# Reading the interface between a minibinder and an NlpC/P60 protein

The starting design is a 65-residue helical minibinder that rests its first and third helices against a mostly loop-covered patch of its target, a bacterial NlpC/P60 domain-containing protein. All structures and binding effects described here are computed predictions, and none has been measured.

Target sequence: MKRSEIVDAAMATLRTPFMHQGRIAGLALDCVGLYVHVCQVLGIDCIDTTGYARDPYDGTLERELDRQPCLERISLSDAREGDILAMRISKAPQHIAIHAGLIGGHPYIIHSSEEAGHVCHHRVDSTWRHRILLAYRFKGVEE

Starting design: SMSPEEQARGRSILNAVVIDGVALADLSDEELAAFRRYVAYRKQSAPRLELAVLKAVQRRLDAMQ

Predicted starting complex, target first:
Amino acid sequence: MKRSEIVDAAMATLRTPFMHQGRIAGLALDCVGLYVHVCQVLGIDCIDTTGYARDPYDGTLERELDRQPCLERISLSDAREGDILAMRISKAPQHIAIHAGLIGGHPYIIHSSEEAGHVCHHRVDSTWRHRILLAYRFKGVEE
Amino acid sequence: SMSPEEQARGRSILNAVVIDGVALADLSDEELAAFRRYVAYRKQSAPRLELAVLKAVQRRLDAMQ
């Protein structure tokens, strides 16, 4: 799959309302639901459990991302369009976003945001940059 | 008003639709009627985030008619 196809699949869900464990584009998605939706649209084999904890201490998201058959961990400095970003809400990775590439040299992300109440696409400023802890890449992704 | 039992059932249907992915078209006529009543009832008092979900669901329910 191409990096642009990953971003396009995510962009197609813009403004879907946020709901914990939501899995249905247009009705309700959480951050994991957005990732699962992109995998489904592109025919990517992923593992989905609705039991992802929001607990900042438990490390569940990192473990689930590490065991995804379709993902490999990459250096955070290598993250670019189509890569998966794991972000802290408090202390540990509890949220994911999709790197949406650069606009005017500035990185953008797509994610289902509880704060925004829906799937959104916005610039990564310095505040958001400090929250990005890990990066993952879809195996076999092309330019 | 809606009984606690009716509310619990409506919530169960909502979760089946938005978490488990049960298609609205696969609901029985009775389930669909119960769900429509629940959505209308819950929209009156739902918090902002839940209200957005209920509005999206309502639009799909309306499109079925």
């Amino acid at each position: 799959m191409k990096r642009s196809e990953i971003v396009d699949a995510a962009m197609a869900t813009l403004r879907t309302p946020f709901m914990h464990q939501g899995r249905i584009a247009g009705l309700a998605l959480d951050c994991v639901g957005l990732y699962v939706h992109v995998c489904q649209v592109l025919g990517i084999d992923c593992i989905d459990t609705t039991g992802y904890a929001r607990d900042p201490y438990d490390g569940t998201l990192e473990r689930e991302l590490d065991r995804q058959p379709c993902l490999e961990r990459i250096s955070l400095s290598d993250a670019r369009e189509g890569d998966i970003l794991a972000m802290r809400i408090s202390k540990a990775p509890q949220h994911i976003a999709i790197h949406a590439g650069l606009i005017g040299g500035h990185p953008y992300i797509i994610h289902s945001s509880e704060e925004a109440g829906h799937v959104c696409h916005h610039r990564v400023d310095s505040t958001w940059r400090h929250r990005i802890l890990l990066a993952y890449r879809f195996k076999g992704v092309e330019e | 008003s809606m009984s606690p039992e009716e509310q619990a059932r409506g919530r169960s249907i909502l979760n089946a639709v938005v978490i488990d992915g049960v298609a609205l078209a696969d609901l029985s006529d009775e389930e669909l009627a119960a769900f429509r009543r629940y959505v209308a009832y819950r929209k009156q008092s739902a918090p902002r985030l839940e209200l957005a979900v209920l509005k999206a669901v309502q639009r799909r329910l309306d499109a079925m008619q």

On binder helix 1, Val18 nestles against the target's Met19, Leu27 and Ala28, and its backbone hydrogen-bonds to that of target Arg23. Its neighbor Ile19 lies against target Met19 and Gln21.

Along binder helix 3, Leu49 meets target Gly117, Ala52 meets target Pro17, Val53 covers target Met19 and Ala28, and Ala56 touches target Leu27. Binder Arg60 also leans on that leucine and hydrogen-bonds to the backbone of target Ala25.

Every substitution below is made in the binder. Each design is built from the baseline, the best design up to that point, and compared with it.

## The binder's periphery and the target's Leu27

What does lysine in place of Ala23 do?

Result: The modelled interaction is essentially unchanged, and the starting design remains the baseline. Position 23 lies in a binder loop, where neither the small alanine nor the long, positively charged lysine keeps in contact with the target.

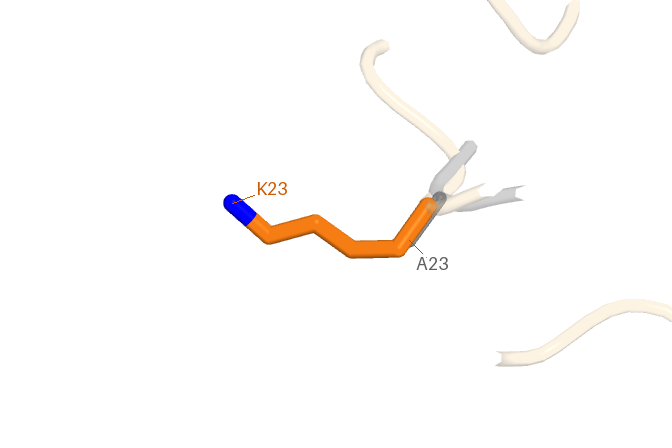
Lysine in place of Ala23, with no target residue near enough to draw; close-ups show the old side chain in gray, the new one in orange and any target residues in blue. Here and below, any dashes link polar atoms that lie close in one sampled model; the description keeps to bonds found in a majority of the models.

How does aspartate in place of Tyr41 fare?

Result: The modelled interaction gets stronger, and Asp41 joins the baseline. An aromatic ring on helix 2 gives way to a short acidic side chain. Neither has a lasting contact with the target, so the contacts do not explain the gain.

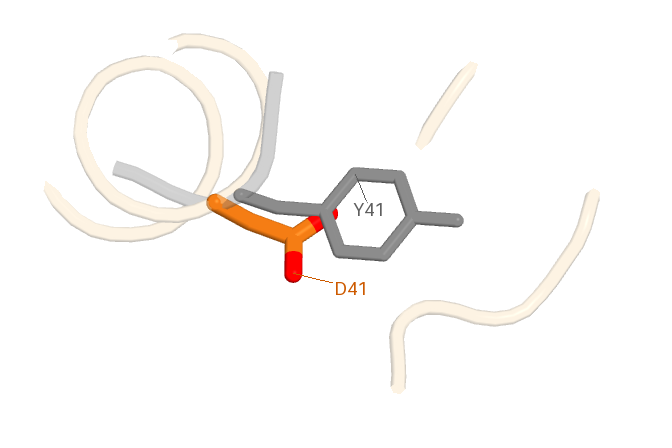
Aspartate in place of Tyr41, with no target residue close enough to show.

What happens with lysine in place of Val17 and leucine in place of Ala56?

Result: The pair brings a large predicted loss and is dropped. In the baseline, Val17 on helix 1 grazes target Ile24 and Leu27, while Ala56 fits against target Pro17 and Leu27. The new design cannot be placed reliably on the target. Charge beside nonpolar residues, extra bulk at position 56, or both could be responsible.

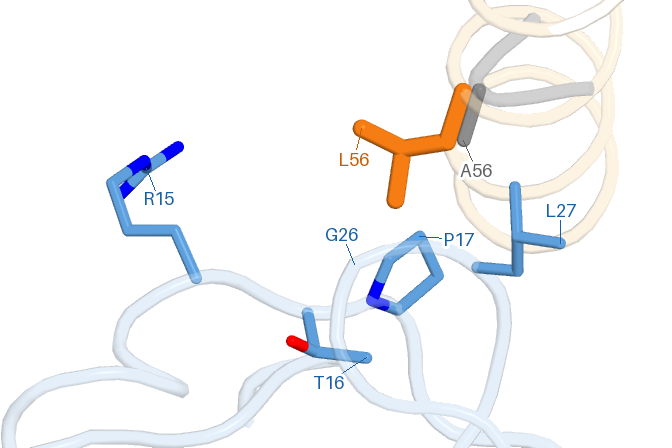
Leucine in place of Ala56, overlaid on the earlier pose, with target Arg15, Thr16, Pro17, Gly26 and Leu27.

What is the effect of leucine in place of Gln44?

Result: It is computed to be strongly unfavorable, so glutamine stays. Gln44 on helix 2 has no regular partner on the target, yet with a nonpolar leucine there the binding arrangement becomes uncertain. The contacts offer no reason why.

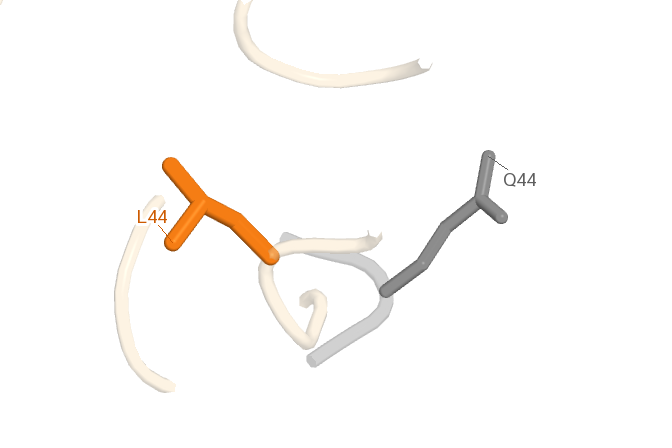
Leucine in place of Gln44, overlaid on the earlier pose, with no target residue in drawing range.

## Helix 3 beside the target's Gly117 and Pro17

How does the interface respond to asparagine in place of Leu49?

Result: The modelled interaction gets weaker, and the baseline stands. Leucine's packing against target Gly117 is replaced by a hydrogen bond from asparagine to the backbone of target Glu114. Binder Arg48 also gains a hydrogen bond to the backbone of target Glu115, while binder Ala56 loses touch with target Pro17. Polar groups must shed water to pair up, so the new bonds may not repay the lost packing.

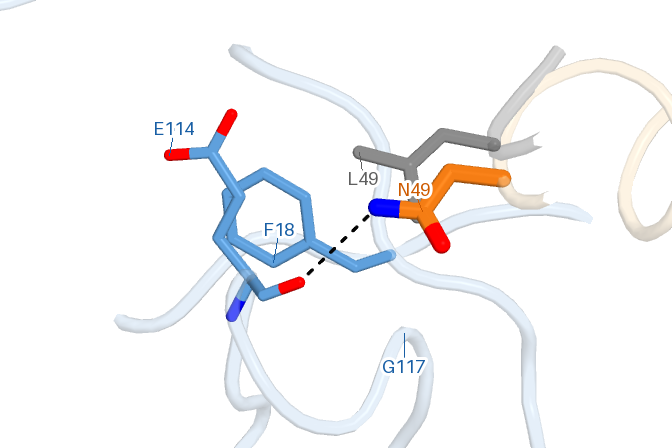
Asparagine in place of Leu49, beside target Phe18, Glu114 and Gly117.

What about lysine in place of Leu49?

Result: The predicted loss is large, and leucine is retained. Lysine lies along target Glu114 and hydrogen-bonds to its backbone, but gives up the contact with target Gly117. As with asparagine, a polar group seems a poor exchange for leucine's nonpolar fit.

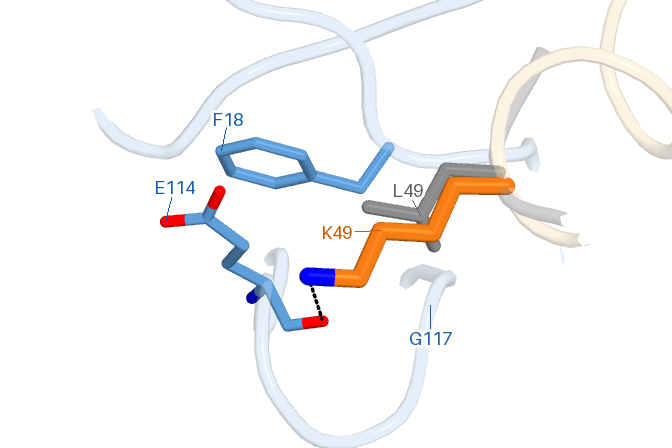
Lysine in place of Leu49, beside target Phe18, Glu114 and Gly117.

What follows from valine in place of Ala52?

Result: This substitution is expected to hurt a great deal and is set aside. Alanine sits directly against target Pro17, whereas the valine design has no dependable position on the target. Valine is wider and less suited to helices, and either property could disturb a close fit.

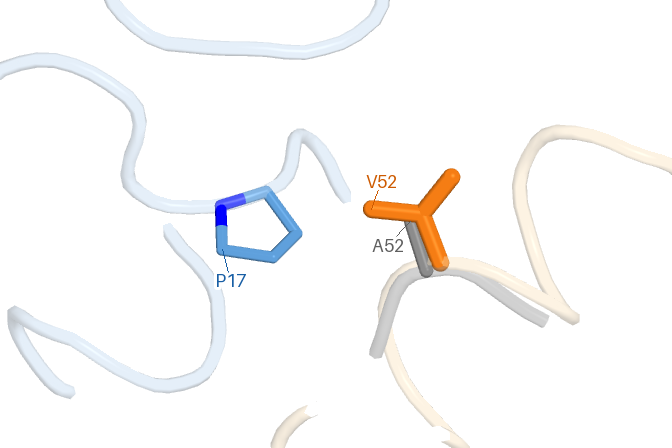
Valine in place of Ala52, next to target Pro17.

## The binder's helices and the target's loop from Met19 to Ala28

What comes of lysine in place of Arg11 together with glutamine in place of Lys43?

Result: The pair gives a predicted gain, and both substitutions enter the baseline alongside Asp41. The first keeps a positive charge on helix 1, and the second removes one from helix 2. Neither position holds onto the target before or after, so the contacts leave the gain unexplained, and neither substitution can be credited alone.

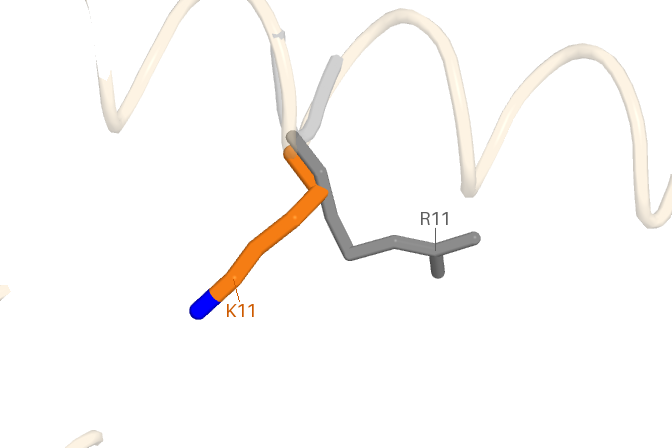
Lysine in place of Arg11, with no target residue near enough to appear.

How do serine in place of Ile19 and glycine in place of Ala56 fare?

Result: The modelled interaction gets much weaker, and neither is kept. Serine hydrogen-bonds to the backbone of target Gln21 but lacks isoleucine's packing against that residue and target Met19. Glycine only skims target Leu27, where alanine rested on both it and target Pro17. Binder Val18 also loses contact with target Ala28. Both substitutions remove nonpolar surface, and glycine may loosen the helix as well, though their shares cannot be separated.

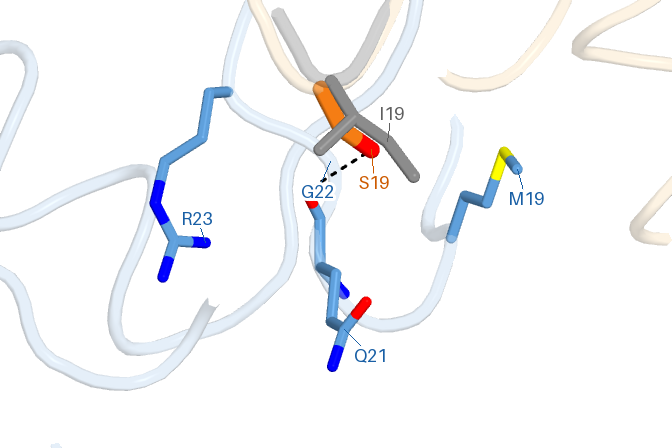
Serine in place of Ile19, with target Met19, Gln21, Gly22 and Arg23.

What does glutamate in place of Val18 do?

Result: It is computed to be highly unfavorable, leaving the baseline as it is. Valine sits among the target's nonpolar Met19, Leu27 and Ala28, and with glutamate no trustworthy bound arrangement emerges. A likely reason is the cost of burying a negative charge among side chains that cannot compensate for it.

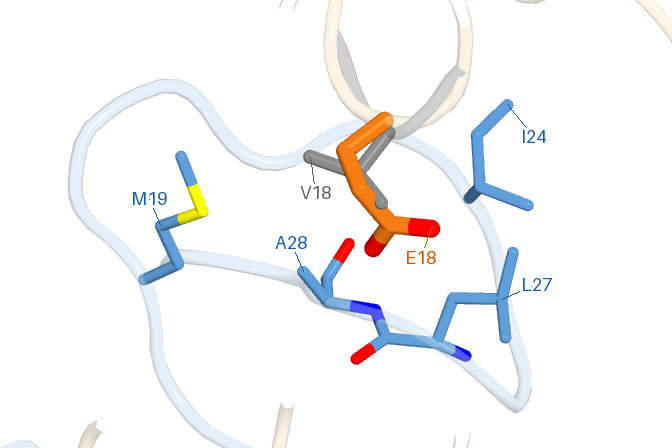
Glutamate in place of Val18, overlaid on the earlier pose, with target Met19, Ile24, Leu27 and Ala28.

What happens with methionine in place of Val57?

Result: There is a predicted loss, so valine remains. Val57 on helix 3 only brushes target Leu27, and the longer methionine settles against it. The added contact does not account for the outcome, although restraining a flexible side chain may carry a cost.

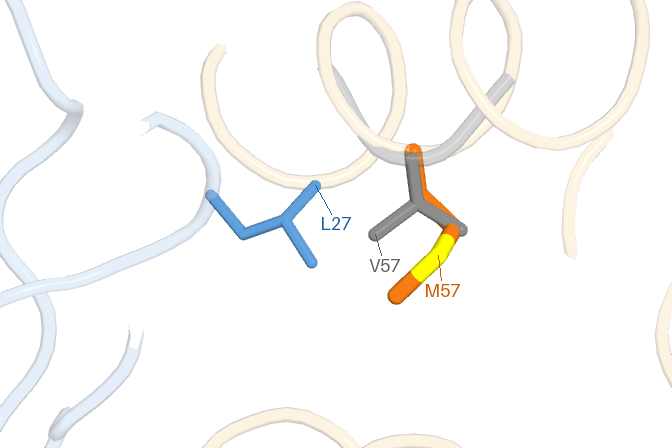
Methionine in place of Val57, next to target Leu27.

## Helix 3 across the target's Glu114, Pro17 and Leu27

What is the effect of arginine in place of Leu49 with phenylalanine in place of Ala52?

Result: Together they are expected to hurt badly, and both are discarded. In the current baseline, Leu49 touches target Glu114 as well as Gly117. Arginine keeps the contact with that glutamate and forms a salt bridge to it, while phenylalanine extends alanine's contact with target Pro17 to target Gly117. Elsewhere, binder Ile19 comes away from target Met19. The larger side chains may shift the binder, gaining local contacts at the expense of helix 1.

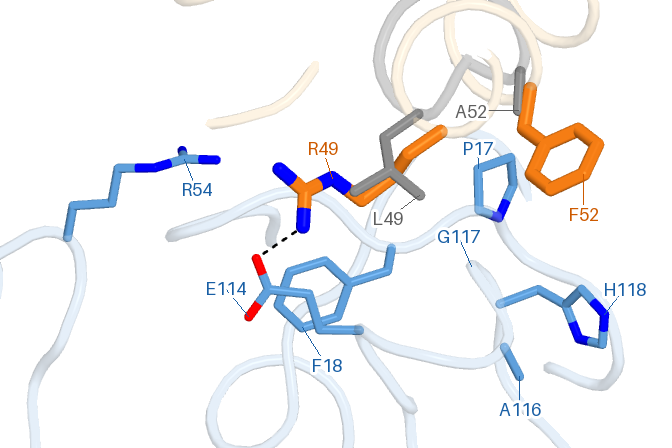
Arginine in place of Leu49 and phenylalanine in place of Ala52, with target residues including Pro17, Phe18, Glu114 and Gly117.

How does isoleucine in place of Ala56 fare?

Result: The modelled interaction gets far weaker, and alanine stays. Isoleucine touches target Pro17 and Leu27 just as alanine does, and binder Val53 now reaches that proline too. However, binder Ile19 loses target Met19, and binder Arg60 loses its hydrogen bond to the backbone of target Ala25. The extra bulk appears to act as a wedge.

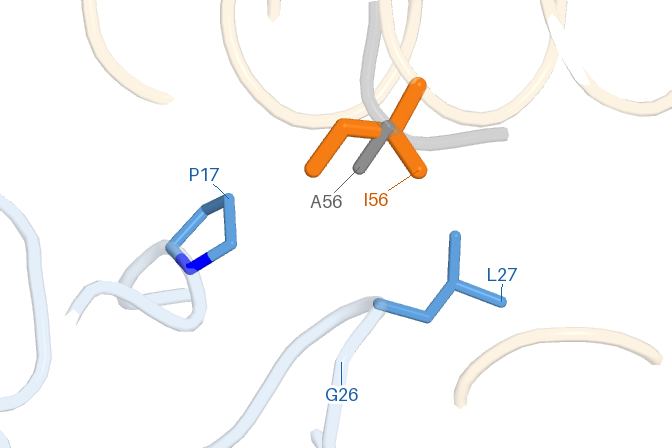
Isoleucine in place of Ala56, with target Pro17, Gly26 and Leu27.

What follows from alanine in place of Leu49?

Result: A large predicted loss keeps this design out of the baseline. Leucine spans target Glu114 and Gly117, while alanine makes only a glancing contact with target Phe18. A methyl group is probably too short to fill this part of the interface.

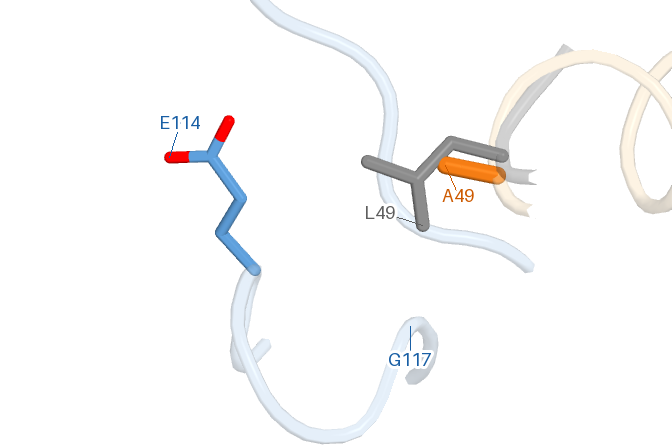
Alanine in place of Leu49, with target Glu114 and Gly117.

What comes of isoleucine in place of both Leu49 and Val57?

Result: The combination is computed to be strongly unfavorable and is not carried forward. Ile49 retains the contacts with target Glu114 and Gly117 and adds target Phe18, while Ile57, like valine, hardly reaches target Leu27. Binder Val53 gains target Pro17, but binder Ile19 again parts from target Met19. Shape may matter even among similar nonpolar side chains, though neither substitution is tested alone.

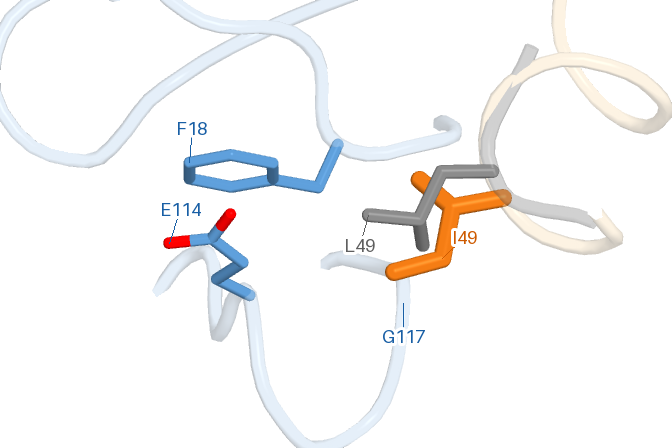
Isoleucine in place of Leu49, with target Phe18, Glu114 and Gly117.

## Helices 1 and 3 around the target's Met19 and Pro17

What happens with threonine in place of Ile19 and methionine in place of Val53?

Result: The predicted loss is large, and the baseline is unchanged. Threonine trades isoleucine's packing against target Met19 and Gln21 for a hydrogen bond to that glutamine's backbone. Binder Met53 keeps valine's contact with target Met19 but misses target Ala28. Both positions give up packing, so either could contribute.

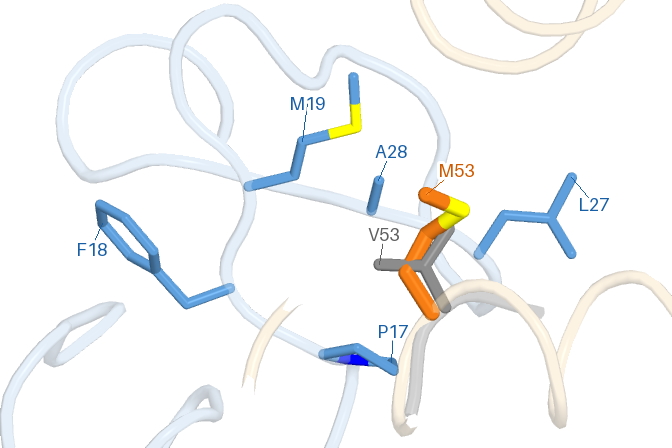
Methionine in place of Val53, with target Pro17, Phe18, Met19, Leu27 and Ala28.

How does the interface respond to valine in place of Ile19 and isoleucine in place of Ala52?

Result: The modelled interaction gets much weaker, so neither is adopted. The shorter Val19 no longer rests on target Met19 and only grazes target Gln21 and Arg23. Ile52 still meets target Pro17, as alanine does. Too little reach at position 19 and too much bulk at position 52 are both plausible causes.

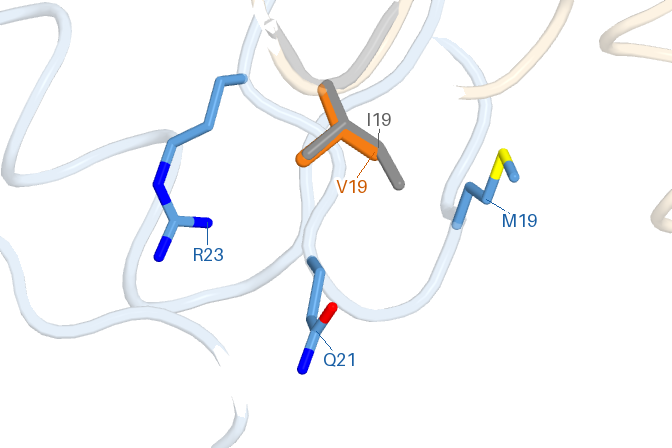
Valine in place of Ile19, with target Met19, Gln21 and Arg23.

What does leucine in place of Ala56 do on its own?

Result: It is expected to hurt severely, and Ala56 is retained. Leucine keeps the contacts with target Pro17 and Leu27, and binder Val53 gains one with that proline. As with isoleucine here, binder Ile19 separates from target Met19, and binder Arg60 loses its hydrogen bond to target Ala25. The same disruption from differently branched side chains suggests that size is the trouble.

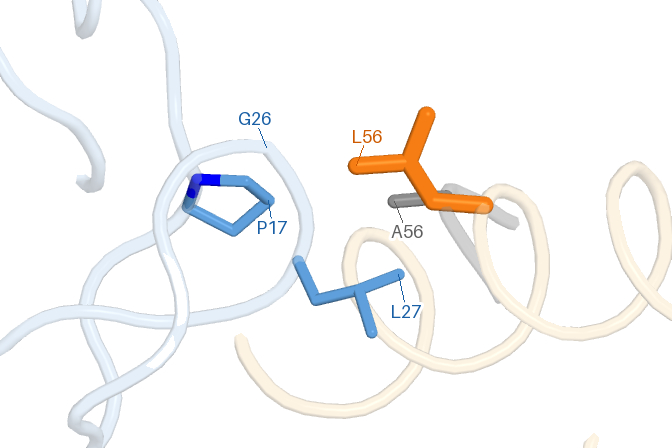
Leucine in place of Ala56, with target Pro17, Gly26 and Leu27.

What is the effect of arginine in place of Ala16?

Result: It is computed to be favorable, and this design becomes the baseline. The substitution adds a long, positively charged side chain to helix 1. Neither alanine nor arginine consistently touches the target, so the contacts do not reveal the source of the gain.

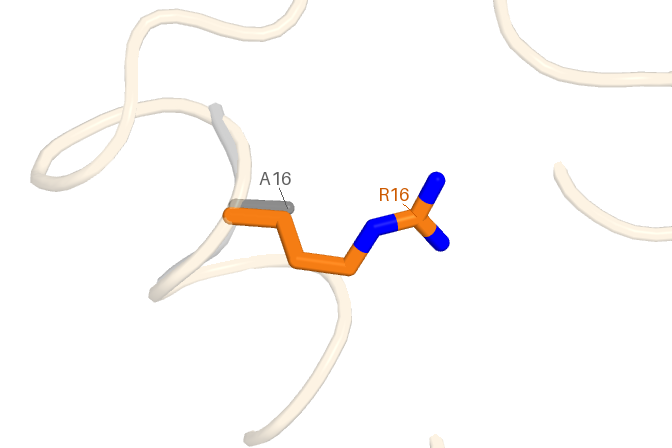
Arginine in place of Ala16, with no target residue close enough to draw.

## The whole interface

The best design overall carries lysine in place of Arg11, arginine in place of Ala16, aspartate in place of Tyr41 and glutamine in place of Lys43. Its modelled interaction is much stronger than that of the starting design, and its interface is predicted with confidence.

Final design: SMSPEEQARGKSILNRVVIDGVALADLSDEELAAFRRYVADRQQSAPRLELAVLKAVQRRLDAMQ

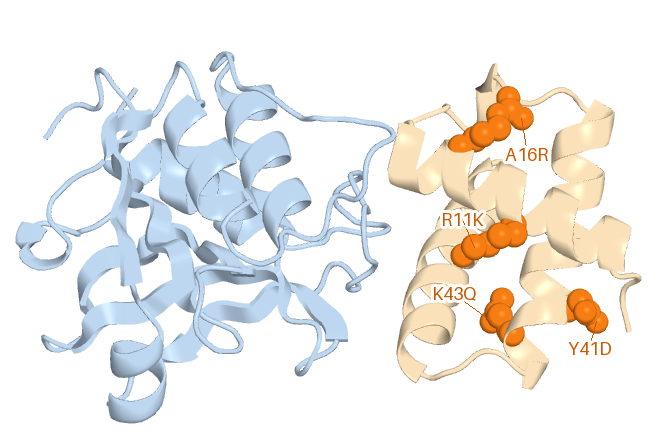
The final complex, with the target in pale blue, the binder in pale orange and the side chains that differ from the start as orange spheres.

The predictions favor keeping the original, closely fitted nonpolar face. All the gains come from positions without lasting target contacts, which makes such positions worth exploring, although the predicted loss with leucine in place of Gln44 shows that they can be sensitive too.

On binder helix 1, the favored side chains are a compact, nonpolar Val18 among target Met19, Leu27 and Ala28, and an Ile19 long enough to reach target Met19. On helix 3, they are Leu49 against target Glu114 and Gly117, Val53 over target Met19 and Ala28, and small alanines at positions 52 and 56 beside target Pro17. Hydrogen bonds from binder Arg60 to the backbone of target Ala25, and between the backbones of binder Val18 and target Arg23, complete the interface.

In the binder, the predictions argue against a negative charge at position 18, polar or very short side chains at position 49, and added bulk at positions 52, 56 and 57. Shortening Ile19 also looks unfavorable, though it is tested only alongside other substitutions. Above all, they favor preserving the existing packing over adding a hydrogen bond, salt bridge or larger side chain that disturbs it.